Target, the DUF192 domain-containing protein from Acetoanaerobium: MKLQNSKGKIIIDDLEIYDTFLKRLKGLMFKNEIPNSYAVLITPCSSIHTFFMKFEIGVIYLDKDNTVVKFTSSMKPFRLGPFVKQASKVIEYDSKKTTIELKKGDKLYLI
Starting nanobody, the first working design, numbered sequentially along the chain: EVQLVESGGGLVQAGGSLRLSCVASGISLEFSLNAWYRQPPGNERDWVATIIKKNTSSADSVKGRFTVSRDNAKNTLYLQMNSLEPEDTATYYCWDNQAQIWGQGTLVTVSS

Folding the sequences together gives this model.
């Protein structure tokens, strides 16, 4: 799948859905790297951590309508993220390989 | 219903050892990610160590001295603290990712 902003720009070319217990639990832990323009969408999800991560990630928190409710442009490994009450999904990507600019209220599309 | 209860803190001389316990109820720790944090007096909570399955990692400041472990049969998380230093003085908290909860903490005081 791809991630598109409201202006029609593809901001992630390869979006993988993590919706099973084991995929949601593991996330991107222990991976040495992920490609440019690749992300995982974790659902359901309202909080994240970066324990056992090997790279910095950007984190996009989405509500059920895919509206951005929080955006963290870079998060270091071995950190706790906040609990985001309105979030039902979280997108994680490599913040050094992919540059994304978003703000609260932006609408995103999965295509 | 879900609780984490830390114990084992106390006063210890520098160079000594303590073992902290965190007993979980209302949730099984076996497939959870668990962490120990500490809060020195007047400071923020700092990460100490984390465990998931048989994978562990710890902060550089405690590496080689502190060991996190878990006994799934007792539903208990442990922190073995060796070669304690005055800088290790803090309230120690356990955390569970699945329930998103903290324990109430156990105070460790290391005297010089």
């Amino acid at each position: 799948m791809k991630l598109q902003n409201s202006k029609g720009k593809i901001i992630i070319d390869d979006l993988e859905i993590y919706d099973t217990f084991l995929k949601r639990l593991k996330g991107l832990m222990f991976k040495n790297e992920i490609p440019n323009s690749y992300a995982v969408l974790i659902t359901p999800c309202s909080s994240i951590h970066t324990f056992f991560m090997k790279f910095e990630i950007g984190v996009i928190y989405l509500d059920k309508d895919n509206t951005v409710v929080k955006f963290t442009s870079s998060m270091k490994p071995f950190r706790l993220g906040p609990f985001v009450k309105q979030a039902s999904k979280v997108i994680e990507y490599d913040s050094k390989k992919t540059t994304i600019e978003l703000k609260k209220g932006d609408k995103l599309y999965l295509i | 219903e879900v609780q984490l209860v830390e114990s084992g803190g106390g006063l210890v001389q520098a160079g000594g050892s303590l073992r902290l316990s965190c007993v979980a109820s209302g949730i099984s720790l076996e497939f959870s990610l668990n962490a120990w944090y500490r809060q020195p007096p007047g400071n923020e909570r700092d990460w100490v160590a984390t465990i998931i399955k048989k994978n562990t990692s710890s902060a550089d400041s405690v590496k080689g001295r502190f060991t996190v472990s878990r006994d799934n049969a007792k539903n208990t998380l442990y922190l073995q603290m060796n070669s304690l230093e005055p800088e290790d003085t803090a309230t120690y908290y356990c955390w569970d990712n699945q329930a998103q909860i903290w324990g109430q903490g156990t105070l460790v005081t290391v005297s010089s």

Nothing here was measured in a lab: the structures come from a structure prediction model, and so does each verdict, which rests on how the model rates the interface.

What does Q98V + Q100N do in CDR3? In the binder, Q98 has no lasting contact with the target, while Q100 hydrogen-bonds to the target's S47.

Prediction: the pair outperforms the starting design in silico and becomes the working design. V98 now rests on the target's F21, while N100 only grazes S47 and F83. Nearby, L33 trades H49 for M29, and W95 gains F51. A nonpolar valine probably suits F21 better than a polar glutamine, though the two replacements are not separated.

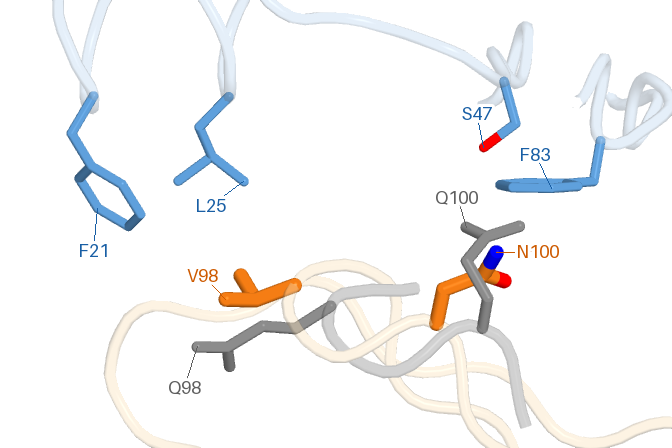
Close-up of Q98V + Q100N, with old side chains gray, new ones orange, and the target's F21, L25, S47 and F83 blue. Dashes in these pictures mark polar contacts in a single prediction; the description keeps to bonds found in a majority of the models.

In CDR2, how does I52Y + N55H fare? Both I52 and N55 lie against the target's F30 and F52.

Prediction: this version is expected to bind better than the working design and takes its place. Y52 keeps F30 and F52 and adds L25 and M29; H55 holds the same two phenylalanines as before. The larger, aromatic tyrosine likely covers more of this greasy patch, but H55 may contribute too.

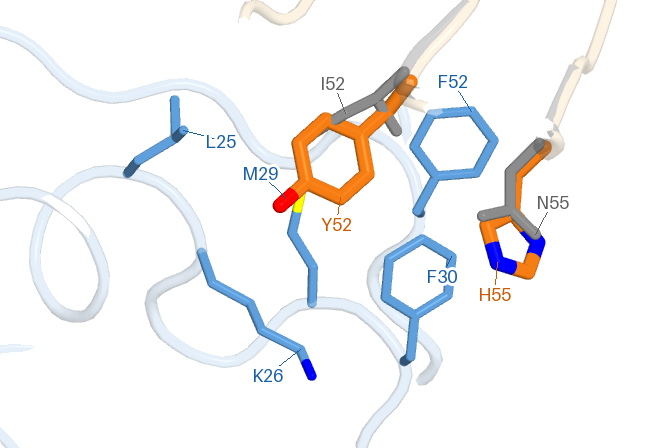
Close-up of I52Y + N55H beside the target's L25, K26, M29, F30 and F52.

Can CDR2 take I51A + S57D? I51 makes only a faint contact with the target's F52, and S57 sits on F78.

Prediction: predicted affinity falls, so the working design stays. A51 loses the faint contact, while D57 remains on F78. A negative charge against a nonpolar ring is a plausible cost, though the smaller side chain at 51 could also matter.

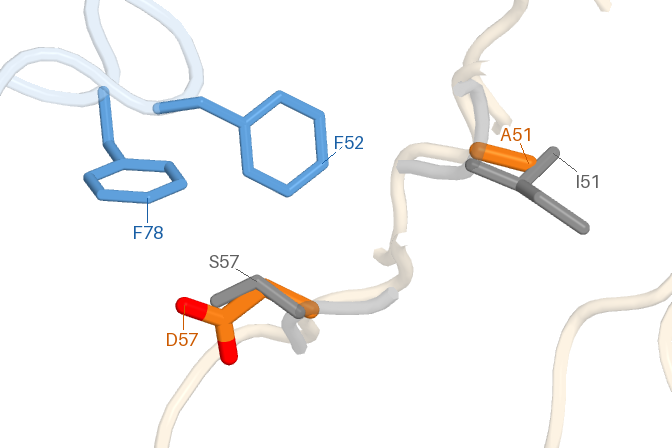
Close-up of I51A + S57D beside the target's F52 and F78.

What follows from T50S + T56L in CDR2 with W95F in CDR3? T50 touches the target's F51 and F52, T56 lightly meets F52, and W95 lies on F51 and L80.

Prediction: the trio underperforms the working design by a wide margin in silico and is dropped. The model finds no placement it trusts, so there are no new contacts to read. Phenylalanine is smaller than tryptophan and may fill less space at 95, but any of the three could be responsible.

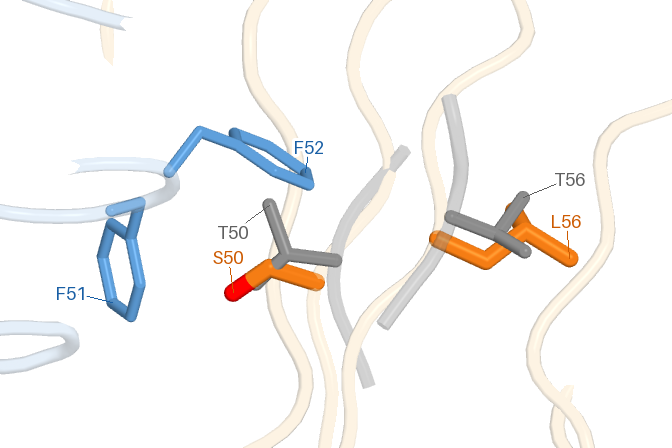
Close-up of T50S + T56L beside the target's F51 and F52.

Is there room in CDR2 for I51L + H55Q + S57N? I51 only brushes the target's F52, H55 covers F30 and F52, and S57 rests on F78.

Prediction: the variant is predicted to bind worse, and the working design is kept. Yet L51, Q55 and N57 meet the same target residues as their predecessors. The contacts do not explain the drop.

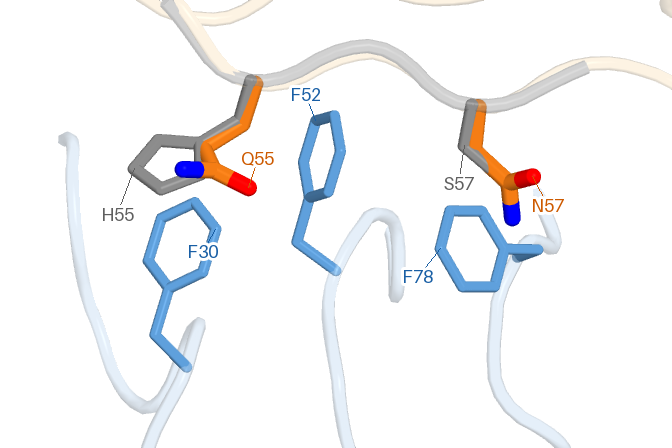
Close-up of H55Q + S57N beside the target's F30, F52 and F78.

How does the interface respond to S57V in CDR2 plus V98M in CDR3? S57 sits on the target's F78, and V98 on F21.

Prediction: predicted affinity falls steeply, and the working design stands. V57 touches F52 as well as F78, and M98 stays on F21, but losses appear elsewhere: Y37 and W95 let go of F51, and W47 lets go of F78. The added bulk may disturb this neighboring packing; which replacement does so is unresolved.

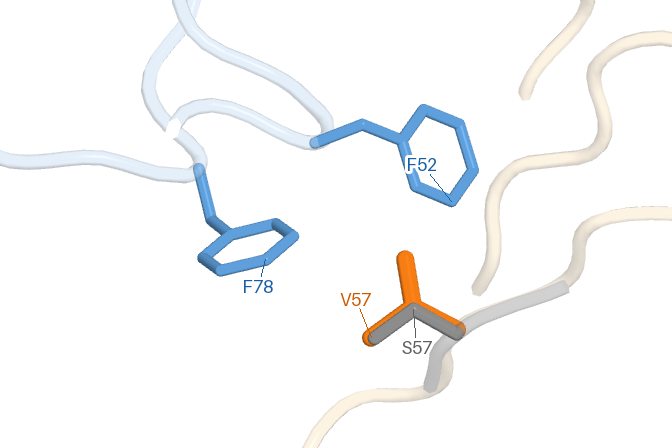
Close-up of S57V beside the target's F52 and F78.

Does CDR2 tolerate the modest pair T50S + Y52F? T50 contacts the target's F51 and F52; Y52 spans L25, M29, F30 and F52.

Prediction: it is expected to bind far worse and is not carried forward. The model settles on no reliable pose. Serine lacks threonine's methyl group and phenylalanine lacks tyrosine's hydroxyl, so one or both small features may matter here.

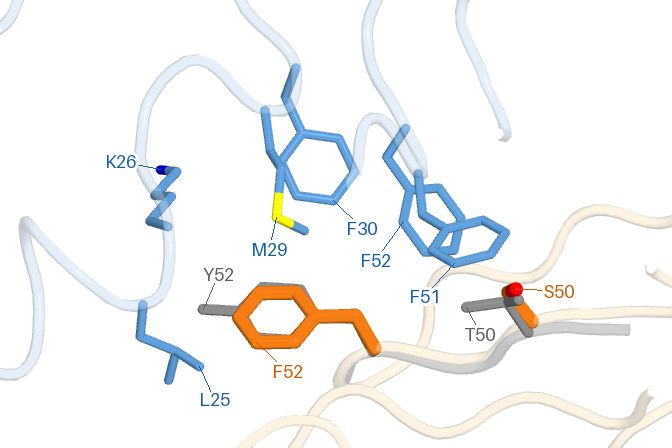
Close-up of T50S + Y52F beside the target's L25, K26, M29, F30, F51 and F52.

What about F31W in CDR1 with Y52S + T56F in CDR2? F31 skims the target's L25, Y52 covers L25, M29, F30 and F52, and T56 makes slight contact with F52.

Prediction: the working design is retained, because this set underperforms it heavily in silico. No dependable arrangement emerges. Serine is small and polar, a poor substitute for a broad ring over nonpolar residues, though the other two replacements may share the blame.

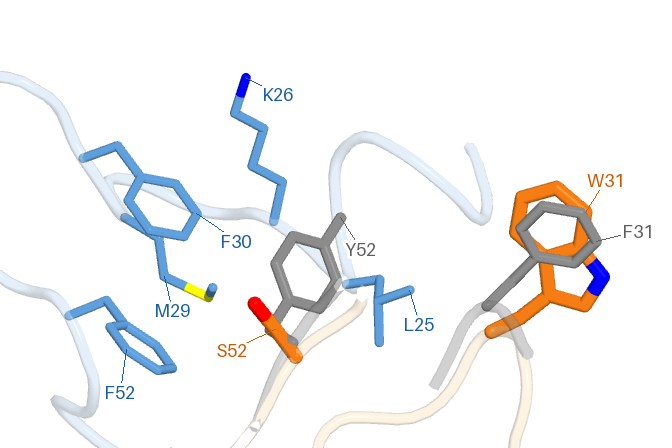
Close-up of F31W + Y52S beside the target's L25, K26, M29, F30 and F52.

What do I51F in CDR2 and N100I in CDR3 change? I51 barely reaches the target's F52, and N100 lightly meets S47 and F83.

Prediction: predicted affinity is about level with the working design, which therefore stays. The binder's new F51 has no lasting contact, while I100 settles on the target's S47. A35 also gains the target's F51, and W95 gains H49. Why these extra contacts bring no clear benefit is not evident from the structure.

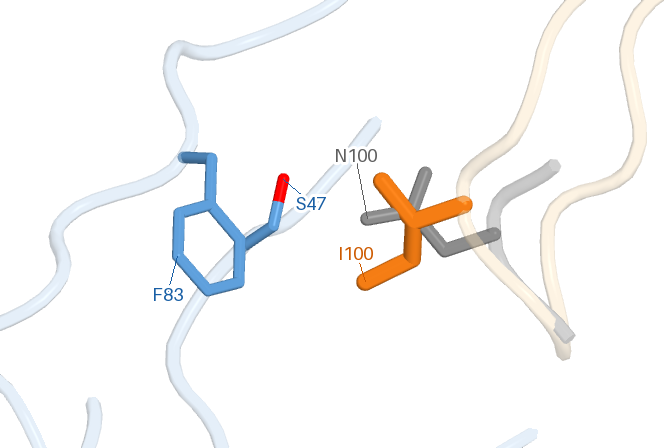
Close-up of N100I beside the target's S47 and F83.

Could S57V in CDR2 work with N100M in CDR3? S57 lies on the target's F78; N100 loosely touches S47 and F83.

Prediction: this pair is predicted to bind much worse, leaving the working design in place. Its pose is too uncertain to interpret. Both new side chains are bulkier and less polar than the old ones, which may not suit these spots, but neither was tried alone.

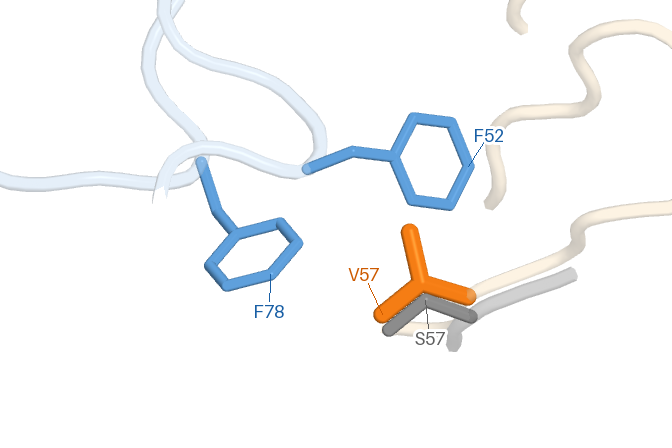
Close-up of S57V beside the target's F52 and F78.

How do Y52F + S57F in CDR2 and N100R in CDR3 compare? Y52 spans the target's L25, M29, F30 and F52, S57 meets F78, and N100 sits loosely by S47 and F83.

Prediction: predicted affinity falls far below that of the working design, which holds. Again the model cannot place the binder with confidence. A large ring at 57 or a long, charged arginine at 100 could each be too much, but the set cannot say which.

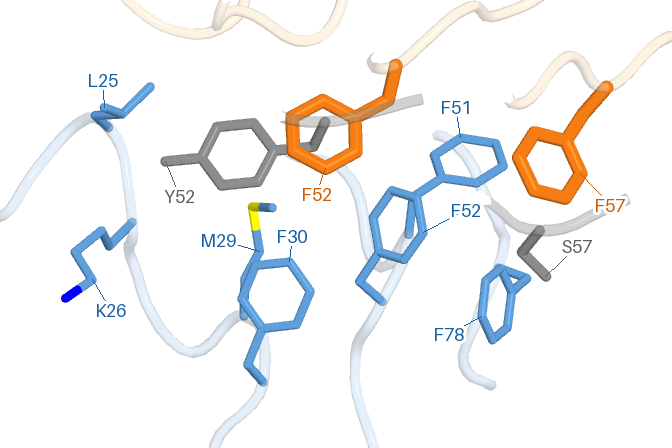
Close-up of Y52F + S57F beside the target's L25, K26, M29, F30, F51, F52 and F78.

What if L33Q in CDR1, T56A in CDR2 and V98A in CDR3 arrive together? L33 rests on the target's M29, F51 and F52, T56 lightly on F52, and V98 on F21.

Prediction: the trio does far worse than the working design in silico and is set aside. No trustworthy pose results. Polar glutamine is a likely mismatch for the nonpolar surroundings of L33, and alanine offers F21 less than valine does; the effects remain tangled.

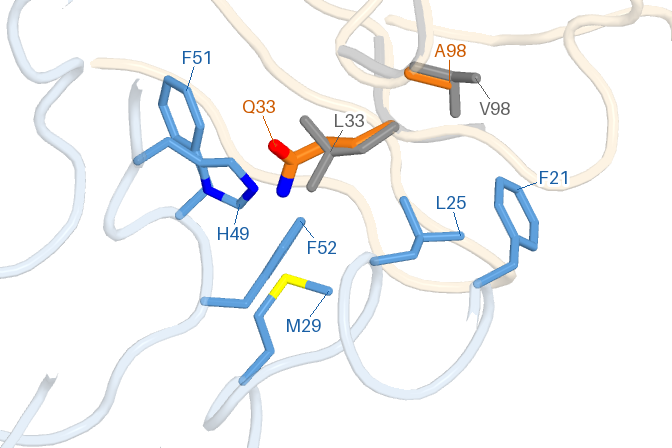
Close-up of L33Q + V98A, laid onto the earlier design's pose, beside the target's F21, L25, M29, H49, F51 and F52.

Will L33I in CDR1 combine with T50S + Y52W in CDR2? L33 packs against the target's M29, F51 and F52, T50 against F51 and F52, and Y52 against L25, M29, F30 and F52.

Prediction: it is expected to bind far worse, so the working design remains. The interface is not resolved with any confidence. Tryptophan is aromatic but larger than tyrosine, so a ring alone may not be enough at 52.

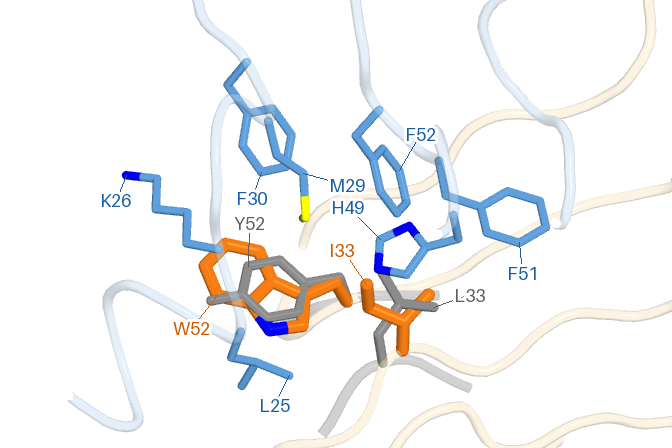
Close-up of L33I + Y52W beside the target's L25, K26, M29, F30, H49, F51 and F52.

What does T50Q + Y52H do to CDR2? T50 touches the target's F51 and F52, and Y52 covers L25, M29, F30 and F52.

Prediction: the working design survives, as this pair falls far behind it in silico. The model offers no firm pose. Glutamine is longer and more polar than threonine, and histidine is smaller and more polar than tyrosine; either may fit this nonpolar area poorly.

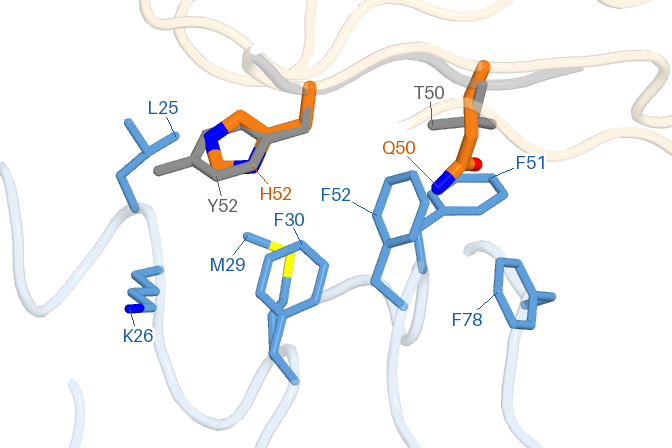
Close-up of T50Q + Y52H, laid onto the earlier design's pose, beside the target's L25, K26, M29, F30, F51, F52 and F78.

Can Y52V in CDR2 pair with N97Q + N100S in CDR3? Y52 spans the target's L25, M29, F30 and F52, N97 skims L25 and H49, and N100 grazes S47 and F83.

Prediction: predicted affinity drops sharply, and the working design is kept. V52 holds only F30 and F52. Q97 gains hydrogen bonds to H49 and to the backbone of L25, while S100 just grazes S47. Elsewhere L33 loses M29, W95 loses F51 and V98 loses F21. The new polar bonds apparently do not repay the lost nonpolar contact.

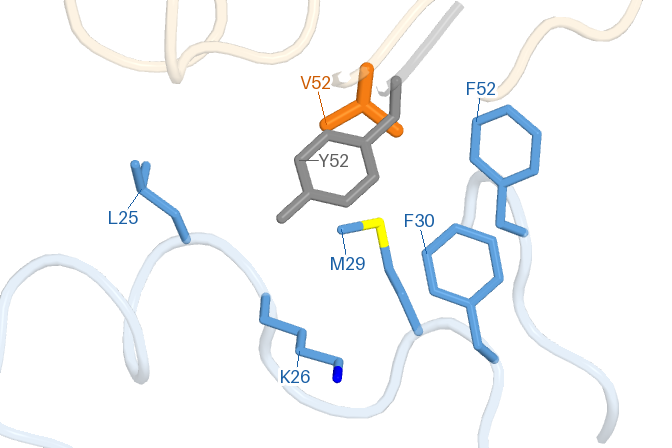
Close-up of Y52V beside the target's L25, K26, M29, F30 and F52.

How about L33M in CDR1 with T50F + Y52K in CDR2? L33 lies on the target's M29, F51 and F52, T50 on F51 and F52, and Y52 on L25, M29, F30 and F52.

Prediction: this set is predicted to bind far worse and goes no further; the working design stays. No credible pose appears. Replacing an aromatic ring with a positively charged lysine over a nonpolar patch is a likely problem, though not an isolated one.

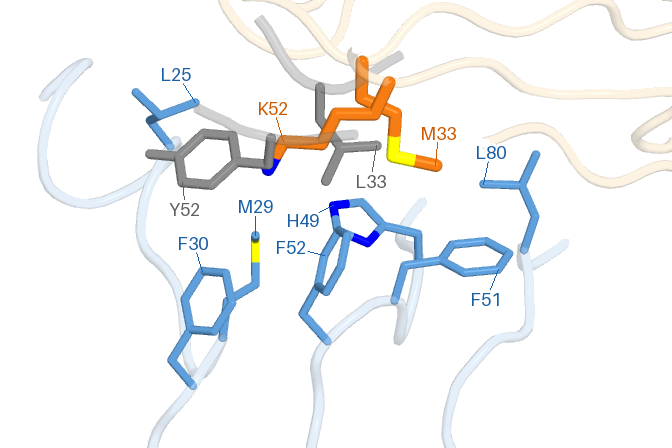
Close-up of L33M + Y52K beside the target's L25, M29, F30, H49, F51, F52 and L80.

Does T50D + I51V + Y52V suit CDR2? T50 meets the target's F51 and F52, I51 faintly meets F52, and Y52 reaches L25, M29, F30 and F52.

Prediction: the trio greatly underperforms the working design in silico, so nothing changes hands. The binder's position is left unsettled. A negative charge at 50, facing two phenylalanines, is probably unwelcome, and valine at 52 gives up the ring.

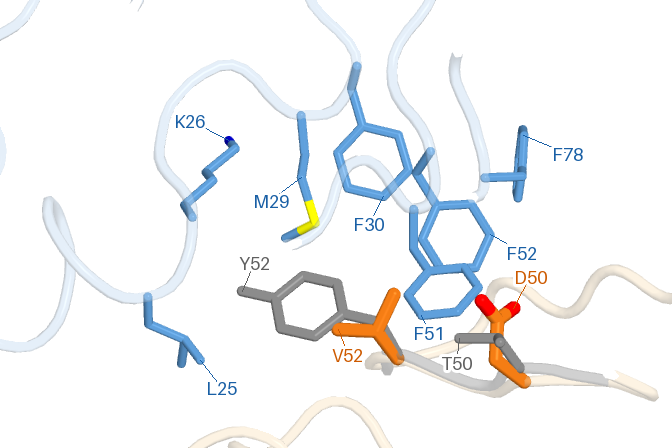
Close-up of T50D + Y52V, laid onto the earlier design's pose, beside the target's L25, K26, M29, F30, F51, F52 and F78.

What remains of CDR2 after Y52A + S57T? Y52 covers the target's L25, M29, F30 and F52, and S57 sits on F78.

Prediction: predicted affinity falls by a large amount, and the working design is unchanged. There is no pose worth reading. Alanine removes nearly all of tyrosine's side chain, which likely uncovers the patch, but S57T may add to the loss.

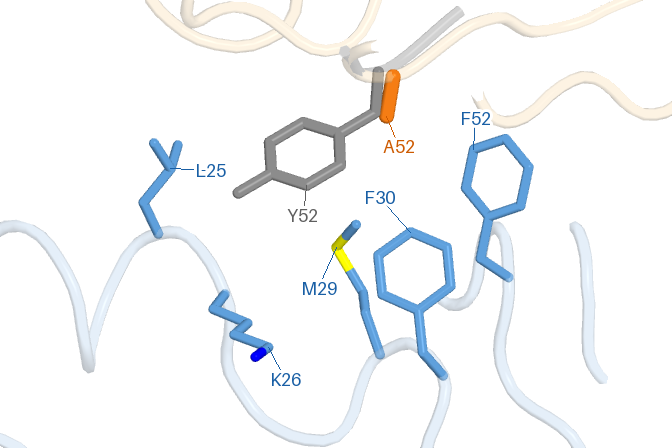
Close-up of Y52A beside the target's L25, K26, M29, F30 and F52.

What comes of L33V in CDR1, S57A in CDR2 and N97S in CDR3? L33 rests on the target's M29, F51 and F52, S57 on F78, and N97 lightly on L25 and H49.

Prediction: the trio is expected to bind better and becomes the working design. V33 keeps M29 and F51 and swaps F52 for H49; A57 stays on F78, and S97 still skims L25 and H49. A35 gains F51, W95 gains H49, and N100 now hydrogen-bonds to S47. Smaller side chains may let the surfaces settle closer, but the gain belongs to the set.

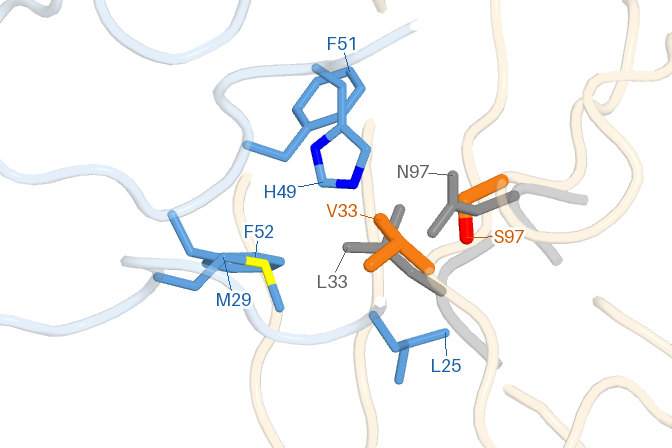
Close-up of L33V + N97S beside the target's L25, M29, H49, F51 and F52.

This last working design is the best overall, and is predicted to bind far better than the starting one: EVQLVESGGGLVQAGGSLRLSCVASGISLEFSVNAWYRQPPGNERDWVATIYKKHTASADSVKGRFTVSRDNAKNTLYLQMNSLEPEDTATYYCWDSVANIWGQGTLVTVSS

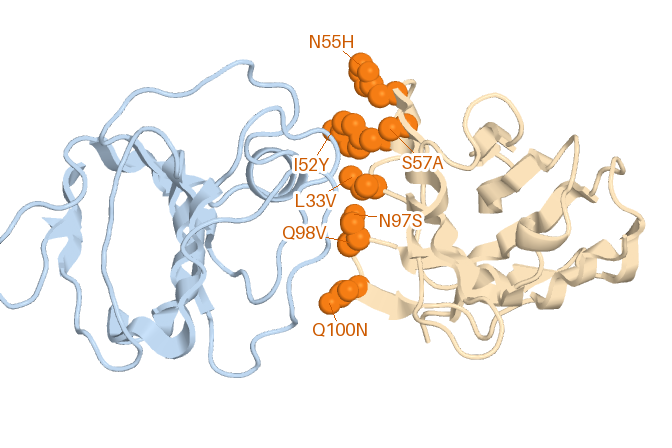
The whole final complex, target pale blue and binder pale orange, with side chains that differ from the start shown as orange spheres.

What does this target want from a binder? The predictions favor a mostly nonpolar, closely fitted surface. At the center is Y52, whose ring lies on the target's M29, F30 and F52. Every replacement tried there, whether aromatic, small, polar or charged, came with a large predicted loss, though always in company. T50, against F51 and F52, shows the same pattern, so keeping both is the cautious choice.

Position 33 favors a compact nonpolar side chain: valine sits in the best design, while glutamine, isoleucine and methionine appear only in failing sets. At 57, beside F78, small and uncharged alanine is favored; aspartate, asparagine, threonine, valine and phenylalanine all came with losses. Valine at 98 suits F21, and H55 is worth keeping over F30 and F52. N100 can hydrogen-bond to S47; isoleucine there came out about level, while methionine, arginine and serine accompanied large losses.

W95, Y37, W47 and W102 supply further aromatic contact with F51, F78, L80 and, for W95, H49. The predictions advise against charge or extra bulk facing the phenylalanines, and against trading nonpolar cover for new hydrogen bonds. Because replacements were nearly always grouped, testing them singly would show which of these preferences truly stand alone.